The target is an acyl carrier protein from Streptomycetaceae.

Target sequence: MQPEFDEVEIRRLVTKQVESLTGTSAGEDDDLFDLGLTSANAALLSTWIEATFGVPVTMRTVFERPEIGLLVAAIAQPPGGGDRT

Starting minibinder sequence: SREEVEEFRRRFIQLIRLIIDFIGVIIEVIENAGPGDAPLIEWMLRSLQDLLEALPEERRKYIRAINS

A model of the two together, with the target as the first chain:
Amino acid sequence: MQPEFDEVEIRRLVTKQVESLTGTSAGEDDDLFDLGLTSANAALLSTWIEATFGVPVTMRTVFERPEIGLLVAAIAQPPGGGDRT
Amino acid sequence: SREEVEEFRRRFIQLIRLIIDFIGVIIEVIENAGPGDAPLIEWMLRSLQDLLEALPEERRKYIRAINS
Repeated sequence: MQPEFDEVEIRRLVTKQVESLTGTSAGEDDDLFDLGLTSANAALLSTWIEATFGVPVTMRTVFERPEIGLLVAAIAQPPGGGDRT
Repeated sequence: SREEVEEFRRRFIQLIRLIIDFIGVIIEVIENAGPGDAPLIEWMLRSLQDLLEALPEERRKYIRAINS
């Protein structure tokens, strides 16, 4: 089954969600917490990512990858899932 | 360097603040929980555990920066 989203689409949707949660413009190099992402909003973002893309994301994932581009890359290639496919 | 130490200190404090704020959110969710909230609460508690496990790693980065 083909994934519904490639990385470009993941970036677009994640960026849009971050802008909605923070009320600010966001680019791939922006740090989520500098944009004003709260712990409540980070939790909402994490659960939204899992619901939307099927990739488990935790608060640690968001903290460790606070730039939107890095977070998007983690969604496209889940951490610890770097098996050989 | 001093810039590296200040950045890792900021990140370490940021992690602690995130944990404290997230605990507050978890308490609020539990206080207002209905029957359908159990999966959310379980996710939040697992996520809290995961965050707490990040503390030793961030401490090591900070100590390394101090020693560089």

All structures and binding outcomes described here are computed predictions rather than measurements.

## Candidate 1: positions 22, 50, 53 and 58

For the binder mutations Phe22 to Tyr, Asp50 to Asn, Glu53 to Asp and Glu58 to Asp, the predicted verdict on binding is strongly unfavorable. In the parent sequence, here the starting design, Phe22 rests on target Met59 and Asp50 forms a salt bridge with target Arg60. The variant cannot be placed reliably on the target. A buried hydroxyl or the lost charge could be responsible, but their effects cannot be separated.

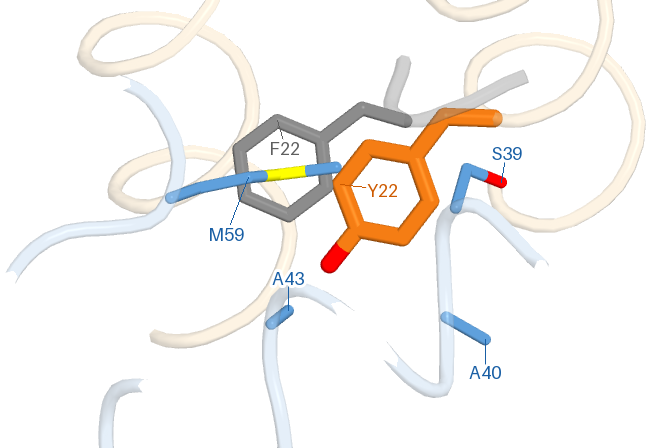
Binder Phe22 to Tyr beside target Ser39, Ala40, Ala43 and Met59, with the old side chain gray, the new one orange and target residues blue. Throughout, dashed lines are the polar contacts of just the one model drawn; only those that persist from model to model count as bonds in the text.

## Candidate 2: position 53

Glu53 to Tyr is likely a setback for binding. Both side chains only graze target Arg60, so the direct contact explains little. Elsewhere, binder Phe22 gains contact with target Ala43, but binder Trp43 leaves target Ser46 and Thr47, and binder Ser47 loses its hydrogen bond to the backbone of target Met59. The cost may therefore be indirect.

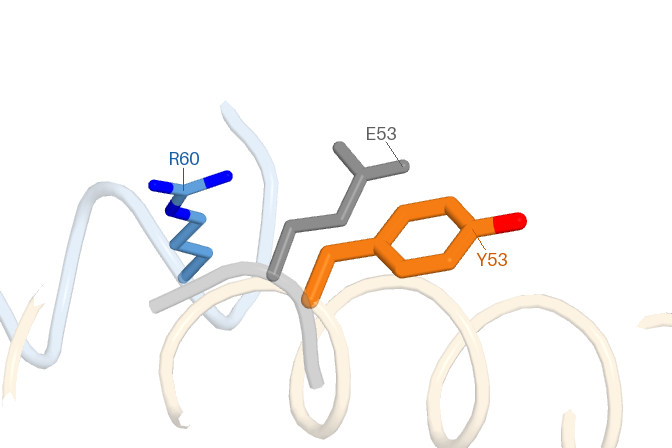
Binder Glu53 to Tyr beside target Arg60.

## Candidate 3: positions 11, 15, 22 and 54

Once Arg11 to Ile, Leu15 to Trp, Phe22 to His and Ala54 to Asp are made, the binder is expected to grip far more loosely than the parent sequence. Originally, Arg11 and Leu15 lie against target Phe63, Phe22 against target Met59 and Ala54 against target Arg60. No dependable complex emerges, perhaps because tryptophan crowds a close fit while histidine and aspartate add polarity at nonpolar positions.

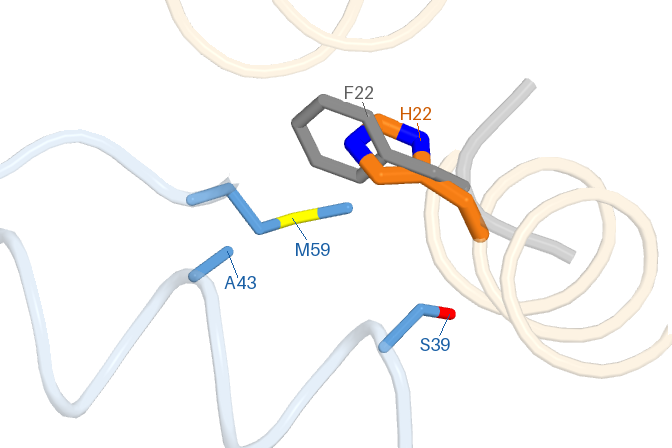
Binder Phe22 to His near target Ser39, Ala43 and Met59.

## Candidate 4: positions 11 and 22

Arg11 to Tyr with Phe22 to Met is predicted to render the binder much less potent at binding. The parent's Arg11 donates a hydrogen bond to the backbone of target Phe63, and its Phe22 presents a rigid ring to target Met59. The variant's placement is uncertain, so it is only an inference that tyrosine fits poorly or that flexible methionine cannot replace the ring.

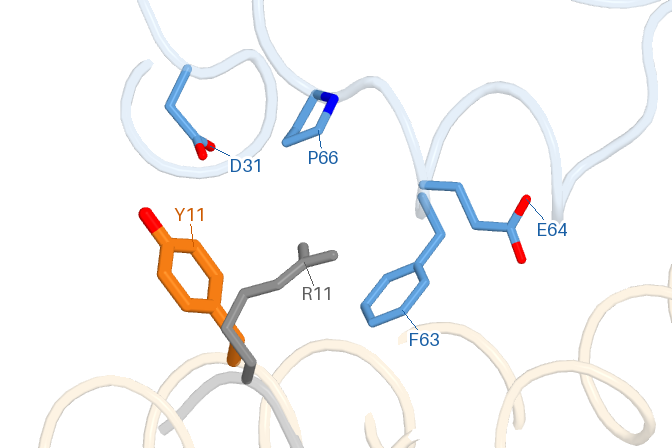
Binder Arg11 to Tyr, overlaid on the parent's pose, near target Asp31, Phe63, Glu64 and Pro66.

## Candidate 5: positions 15, 18, 51 and 53

The complex carrying Leu15 to Arg, Leu18 to Met, Leu51 to Gln and Glu53 to Gln is predicted to be far weaker than that of the parent sequence. Between them, these binder leucines cover target Phe33, Met59 and Phe63. No reliable arrangement is found without them, plausibly because arginine and glutamine are costly to strip of water and bury against a hydrophobic patch.

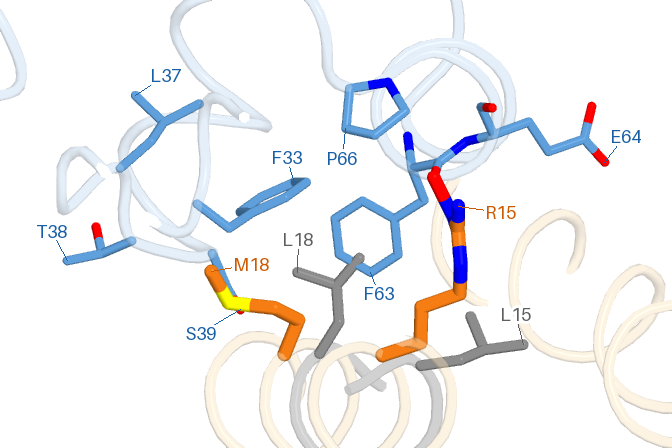
Binder Leu18 to Met and Leu15 to Arg near target Phe33, Ser39, Phe63 and Glu64.

## Candidate 6: positions 11, 21, 22 and 25

For Arg11 to Lys, Asp21 to Asn, Phe22 to Asp and Val25 to Ile, the computed verdict is strongly unfavorable. In the parent sequence, Val25 sits on target Ala40 and Asp21 only brushes target Ser39. The new contacts cannot be assigned with confidence. Putting a charge where binder Phe22 meets target Met59 is the most drastic change, although it is not tested alone.

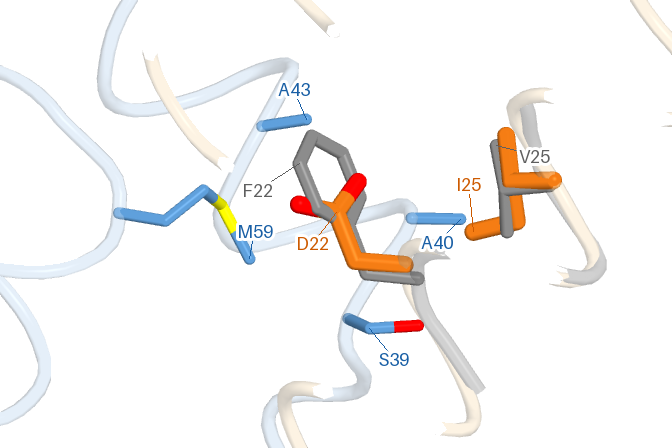
Binder Phe22 to Asp and Val25 to Ile, overlaid on the parent's pose, near target Ser39, Ala40, Ala43 and Met59.

## Candidate 7: positions 18 and 47

Leu18 to Pro with Ser47 to Lys is likely a major setback. Binder Leu18 nestles among target Phe33, Ser39, Met59 and Phe63, while binder Ser47 hydrogen-bonds to the backbone of that methionine. The variant has no trustworthy binding mode. Proline lacks an amide hydrogen and may distort the first helix, and lysine may be unable to replace the serine's bond.

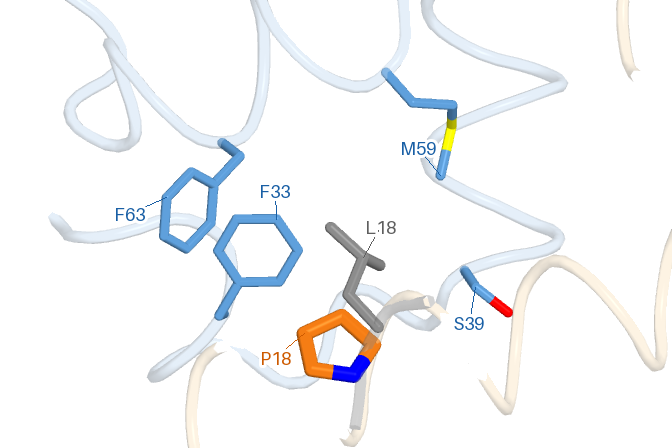
Binder Leu18 to Pro, overlaid on the parent's pose, among target Phe33, Ser39, Met59 and Phe63.

## Candidate 8: position 14

Once Gln14 to Arg is made, the binder is expected to grip more tightly than the parent sequence. Arginine keeps the glutamine's packing against target Phe33 and Phe63 and adds salt bridges to target Asp31 and Asp34. Its long aliphatic stem and positive tip appear well suited to an aromatic patch with an acidic rim, enough to outweigh the loss of binder Arg11's hydrogen bond to the target backbone. This candidate becomes the parent sequence.

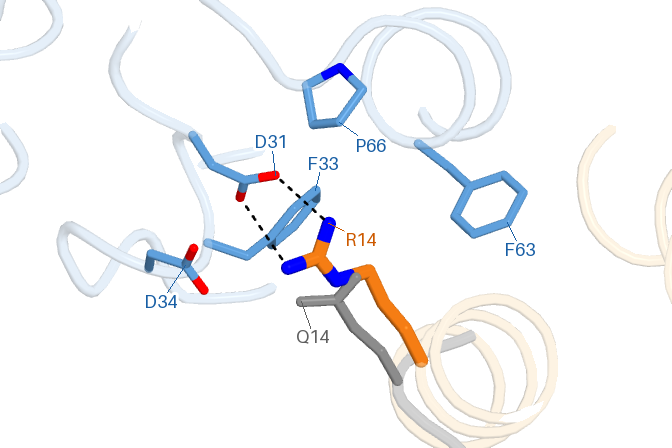
Binder Gln14 to Arg near target Asp31, Phe33, Asp34 and Phe63.

## Candidate 9: positions 38 and 47

Ala38 to Arg with Ser47 to Glu is predicted to render the binder more potent at binding. Glu47 retains the hydrogen bond to the backbone of target Met59, and its longer side chain also lies against target Thr58 and Met59. Binder Phe22 gains packing against target Ser39 and Ala43, while binder Trp43 gives up target Ser46 and Thr47. Binder position 38 makes no persistent contact before or after, so Glu47 is the likelier contributor, though it is not isolated. Both mutations are carried forward.

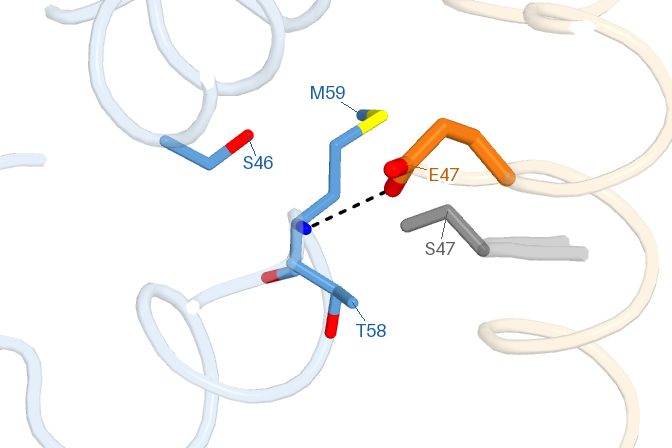
Binder Ser47 to Glu beside target Ser46, Thr58 and Met59.

## Candidate 10: positions 21 and 53

The complex carrying Asp21 to Leu and Glu53 to Arg is modelled as far weaker than that of the parent sequence. By this stage, binder Asp21 hydrogen-bonds to both the backbone and the side chain of target Ser39, which a leucine side chain cannot do. The new arginine might also repel target Arg60, but without a credible bound structure both explanations remain tentative.

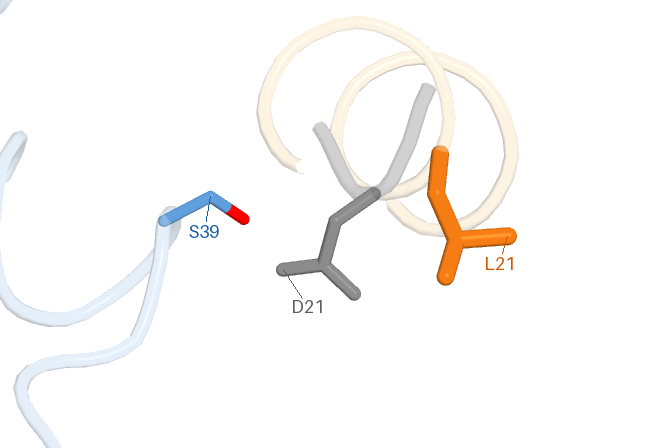
Binder Asp21 to Leu, overlaid on the parent's pose, beside target Ser39.

## Candidate 11: positions 21 and 50

For Asp21 to Asn with Asp50 to Gln, the predicted verdict is unfavorable. Binder Asn21 loses the hydrogen bonds to target Ser39, and binder Gln50 loses both the hydrogen bond to target Thr58 and the salt bridge to target Arg60. Each neutral amide makes only glancing contact, suggesting that at least one of these sites needs a carboxylate.

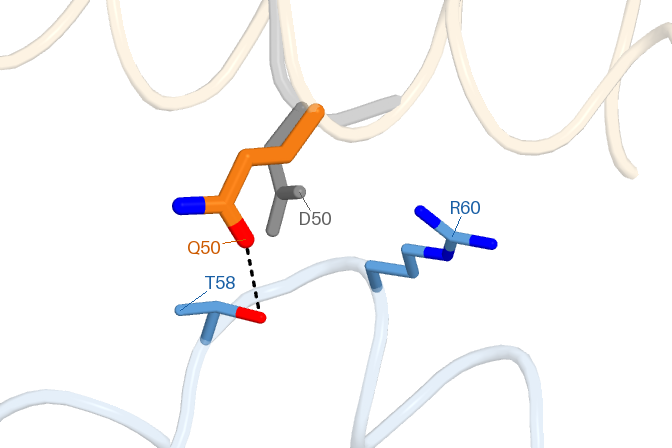
Binder Asp50 to Gln beside target Thr58 and Arg60.

## Candidate 12: positions 11 and 21

Arg11 to Val with Asp21 to His is likely a step backward. Valine still touches target Phe63, and histidine still hydrogen-bonds to the side chain of target Ser39, but the bond to that serine's backbone disappears. This loss may explain the result, as may the removal of a positive charge near the target's acidic residues.

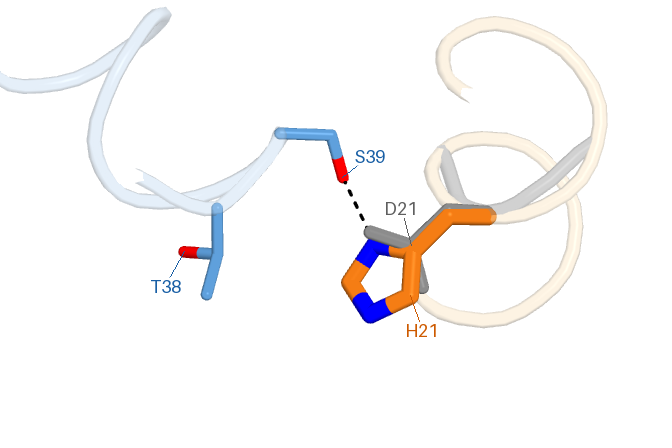
Binder Asp21 to His beside target Thr38 and Ser39.

## Candidate 13: positions 2 and 54

Once Arg2 to Glu and Ala54 to Leu are made, the binder is expected to hold the target more loosely than the parent sequence does. Binder position 2 stays out of steady contact, while Leu54 reaches target Phe63 as well as Arg60. However, binder Asp50 loses its interactions with target Thr58 and Arg60. The larger side chain seems to gain packing at the expense of a polar network one helical turn away.

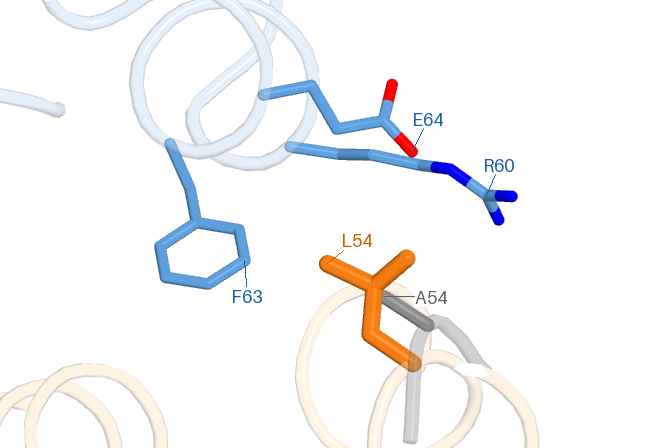
Binder Ala54 to Leu near target Arg60, Phe63 and Glu64.

## Candidate 14: positions 6, 10, 28 and 43

Together, Glu6 to Arg, Arg10 to Ala, Glu28 to Arg and Trp43 to Phe are predicted to render the binder more potent at binding. The contacts do not explain this. Binder Ala10 forfeits a salt bridge to target Asp34, binder Phe43 only skims target Ala43 and Thr47 where tryptophan rested on the alanine, and neither new arginine makes lasting contact. A more positive net charge may suit this acidic target, but no single mutation can be credited. All four enter the parent sequence.

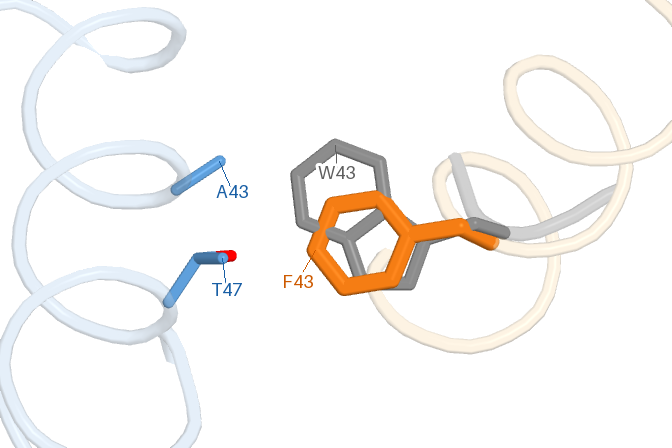
Binder Trp43 to Phe beside target Ala43 and Thr47.

## Candidate 15: position 18

The complex with the Leu18 to Asn variant is predicted to be far weaker than that of the parent sequence. Leucine fits against target Phe33, Ser39 and Met59, whereas asparagine scarcely reaches Phe33 and Ser39 and leaves Met59. Binder Arg11 also loses contact with target Phe63. Since the two side chains have similar shapes, this single mutation points to a need for hydrophobicity.

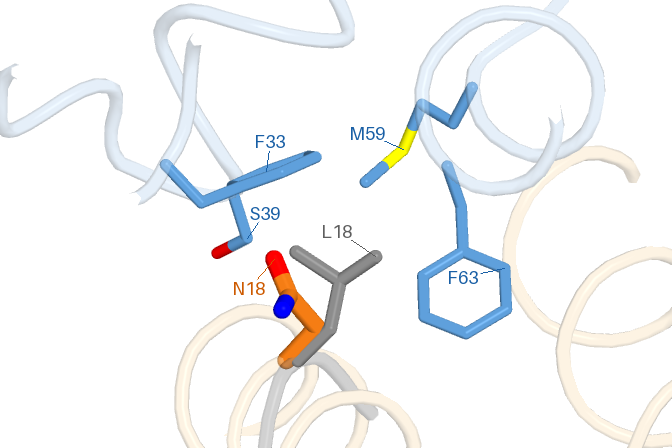
Binder Leu18 to Asn among target Phe33, Ser39, Met59 and Phe63.

## Candidate 16: position 51

For Leu51 to Gln, the computed verdict is strongly unfavorable. The binder's leucine lies against target Met59 and Arg60, and with glutamine no well-defined complex is obtained. An amide is probably a poor partner for methionine and the aliphatic stem of arginine. The same mutation may have contributed to the outcome of candidate 5.

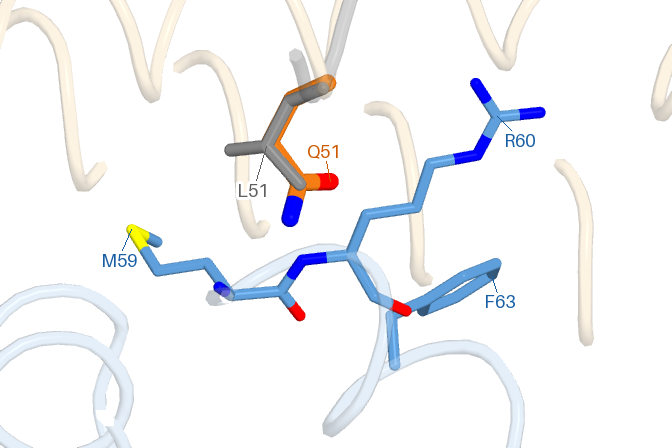
Binder Leu51 to Gln near target Met59, Arg60 and Phe63.

## Candidate 17: positions 47, 50, 51 and 53

The combination of Glu47 to Lys, Asp50 to Glu, Leu51 to Phe and Glu53 to Gln is likely a large setback. Binder Lys47 turns to target Ala43 and Ser46, while binder Glu50 takes over the backbone bond to target Met59 and abandons the salt bridge to target Arg60. Binder Phe51 reaches target Ser39 and Phe63, and Gln53 remains peripheral. Despite some new contacts on the first helix, binder Arg11 and Arg14 lose target Phe63 and binder Leu18 loses target Met59, suggesting a shift into a poorer fit.

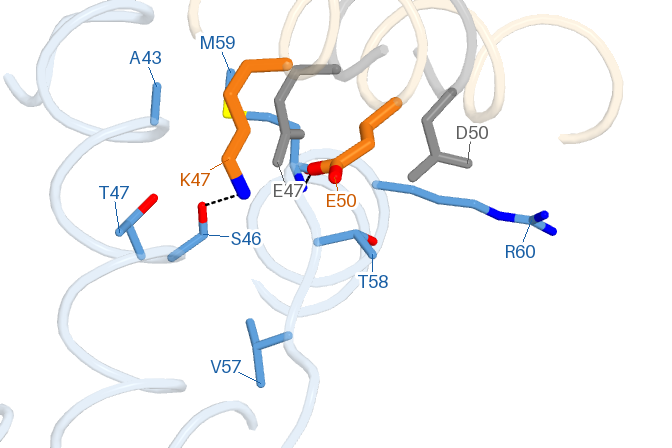
Binder Glu47 to Lys and Asp50 to Glu near target Ala43, Ser46, Thr58, Met59 and Arg60.

## Candidate 18: positions 15 and 18

Once Leu15 to Phe and Leu18 to Phe are made, the binder is expected to grip far more loosely than the parent sequence. Both rings retain the leucines' partners, and Phe18 adds target Ala42 and Phe63. Yet binder Phe22 loses target Ala43, and binder Glu58 leaves target Phe63 and sits near the like-charged target Glu64. The added bulk may disturb the seating of both helices.

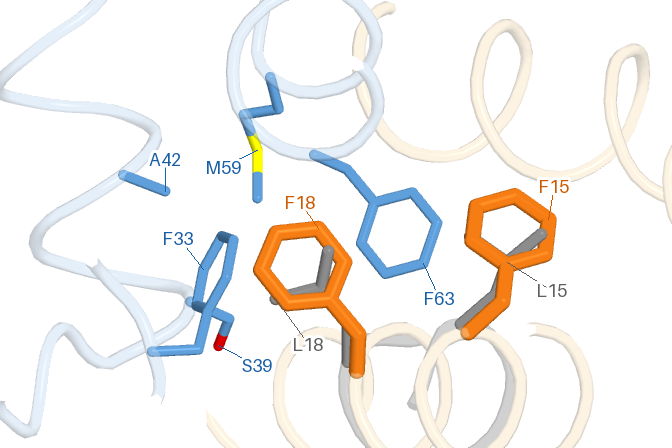
Binder Leu18 to Phe and Leu15 to Phe among target Phe33, Ser39, Ala42, Met59 and Phe63.

## The final design and the target's preferences

The best design is candidate 14, which is predicted to bind far better than the starting sequence. It carries Glu6 to Arg, Arg10 to Ala, Gln14 to Arg, Glu28 to Arg, Ala38 to Arg, Trp43 to Phe and Ser47 to Glu.

Final sequence: SREEVREFRARFIRLIRLIIDFIGVIIRVIENAGPGDRPLIEFMLRELQDLLEALPEERRKYIRAINS

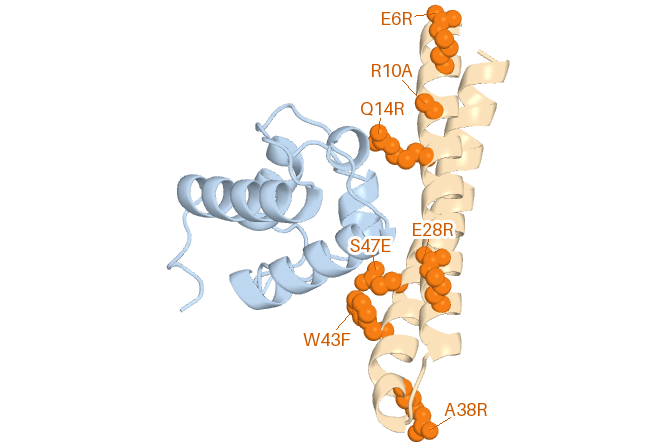
The whole final complex, with the target pale blue, the binder pale orange and side chains that differ from the start as orange spheres.

The predictions favor a closely fitted hydrophobic center over target Phe33, Met59 and Phe63, formed by binder Leu15, Leu18, Phe22 and Leu51. The evidence is clearest for Leu18 and Leu51, each tested alone, whereas Leu15 and Phe22 change only alongside other residues. At the edges, binder Val25 meets target Ala40, the small Ala54 meets target Arg60, and binder Arg11 and Glu58 flank target Phe63.

Around this center, the predictions favor matched polar groups on the binder: Arg14 for target Asp31 and Asp34, Asp21 for target Ser39, Glu47 for the backbone of target Met59, and Asp50 for target Thr58 and Arg60. Positive charge outside the interface may also help. They disfavor polar residues or proline in the hydrophobic center, larger side chains where leucine or alanine already fits, and removal of the carboxylates at binder positions 21, 47 and 50.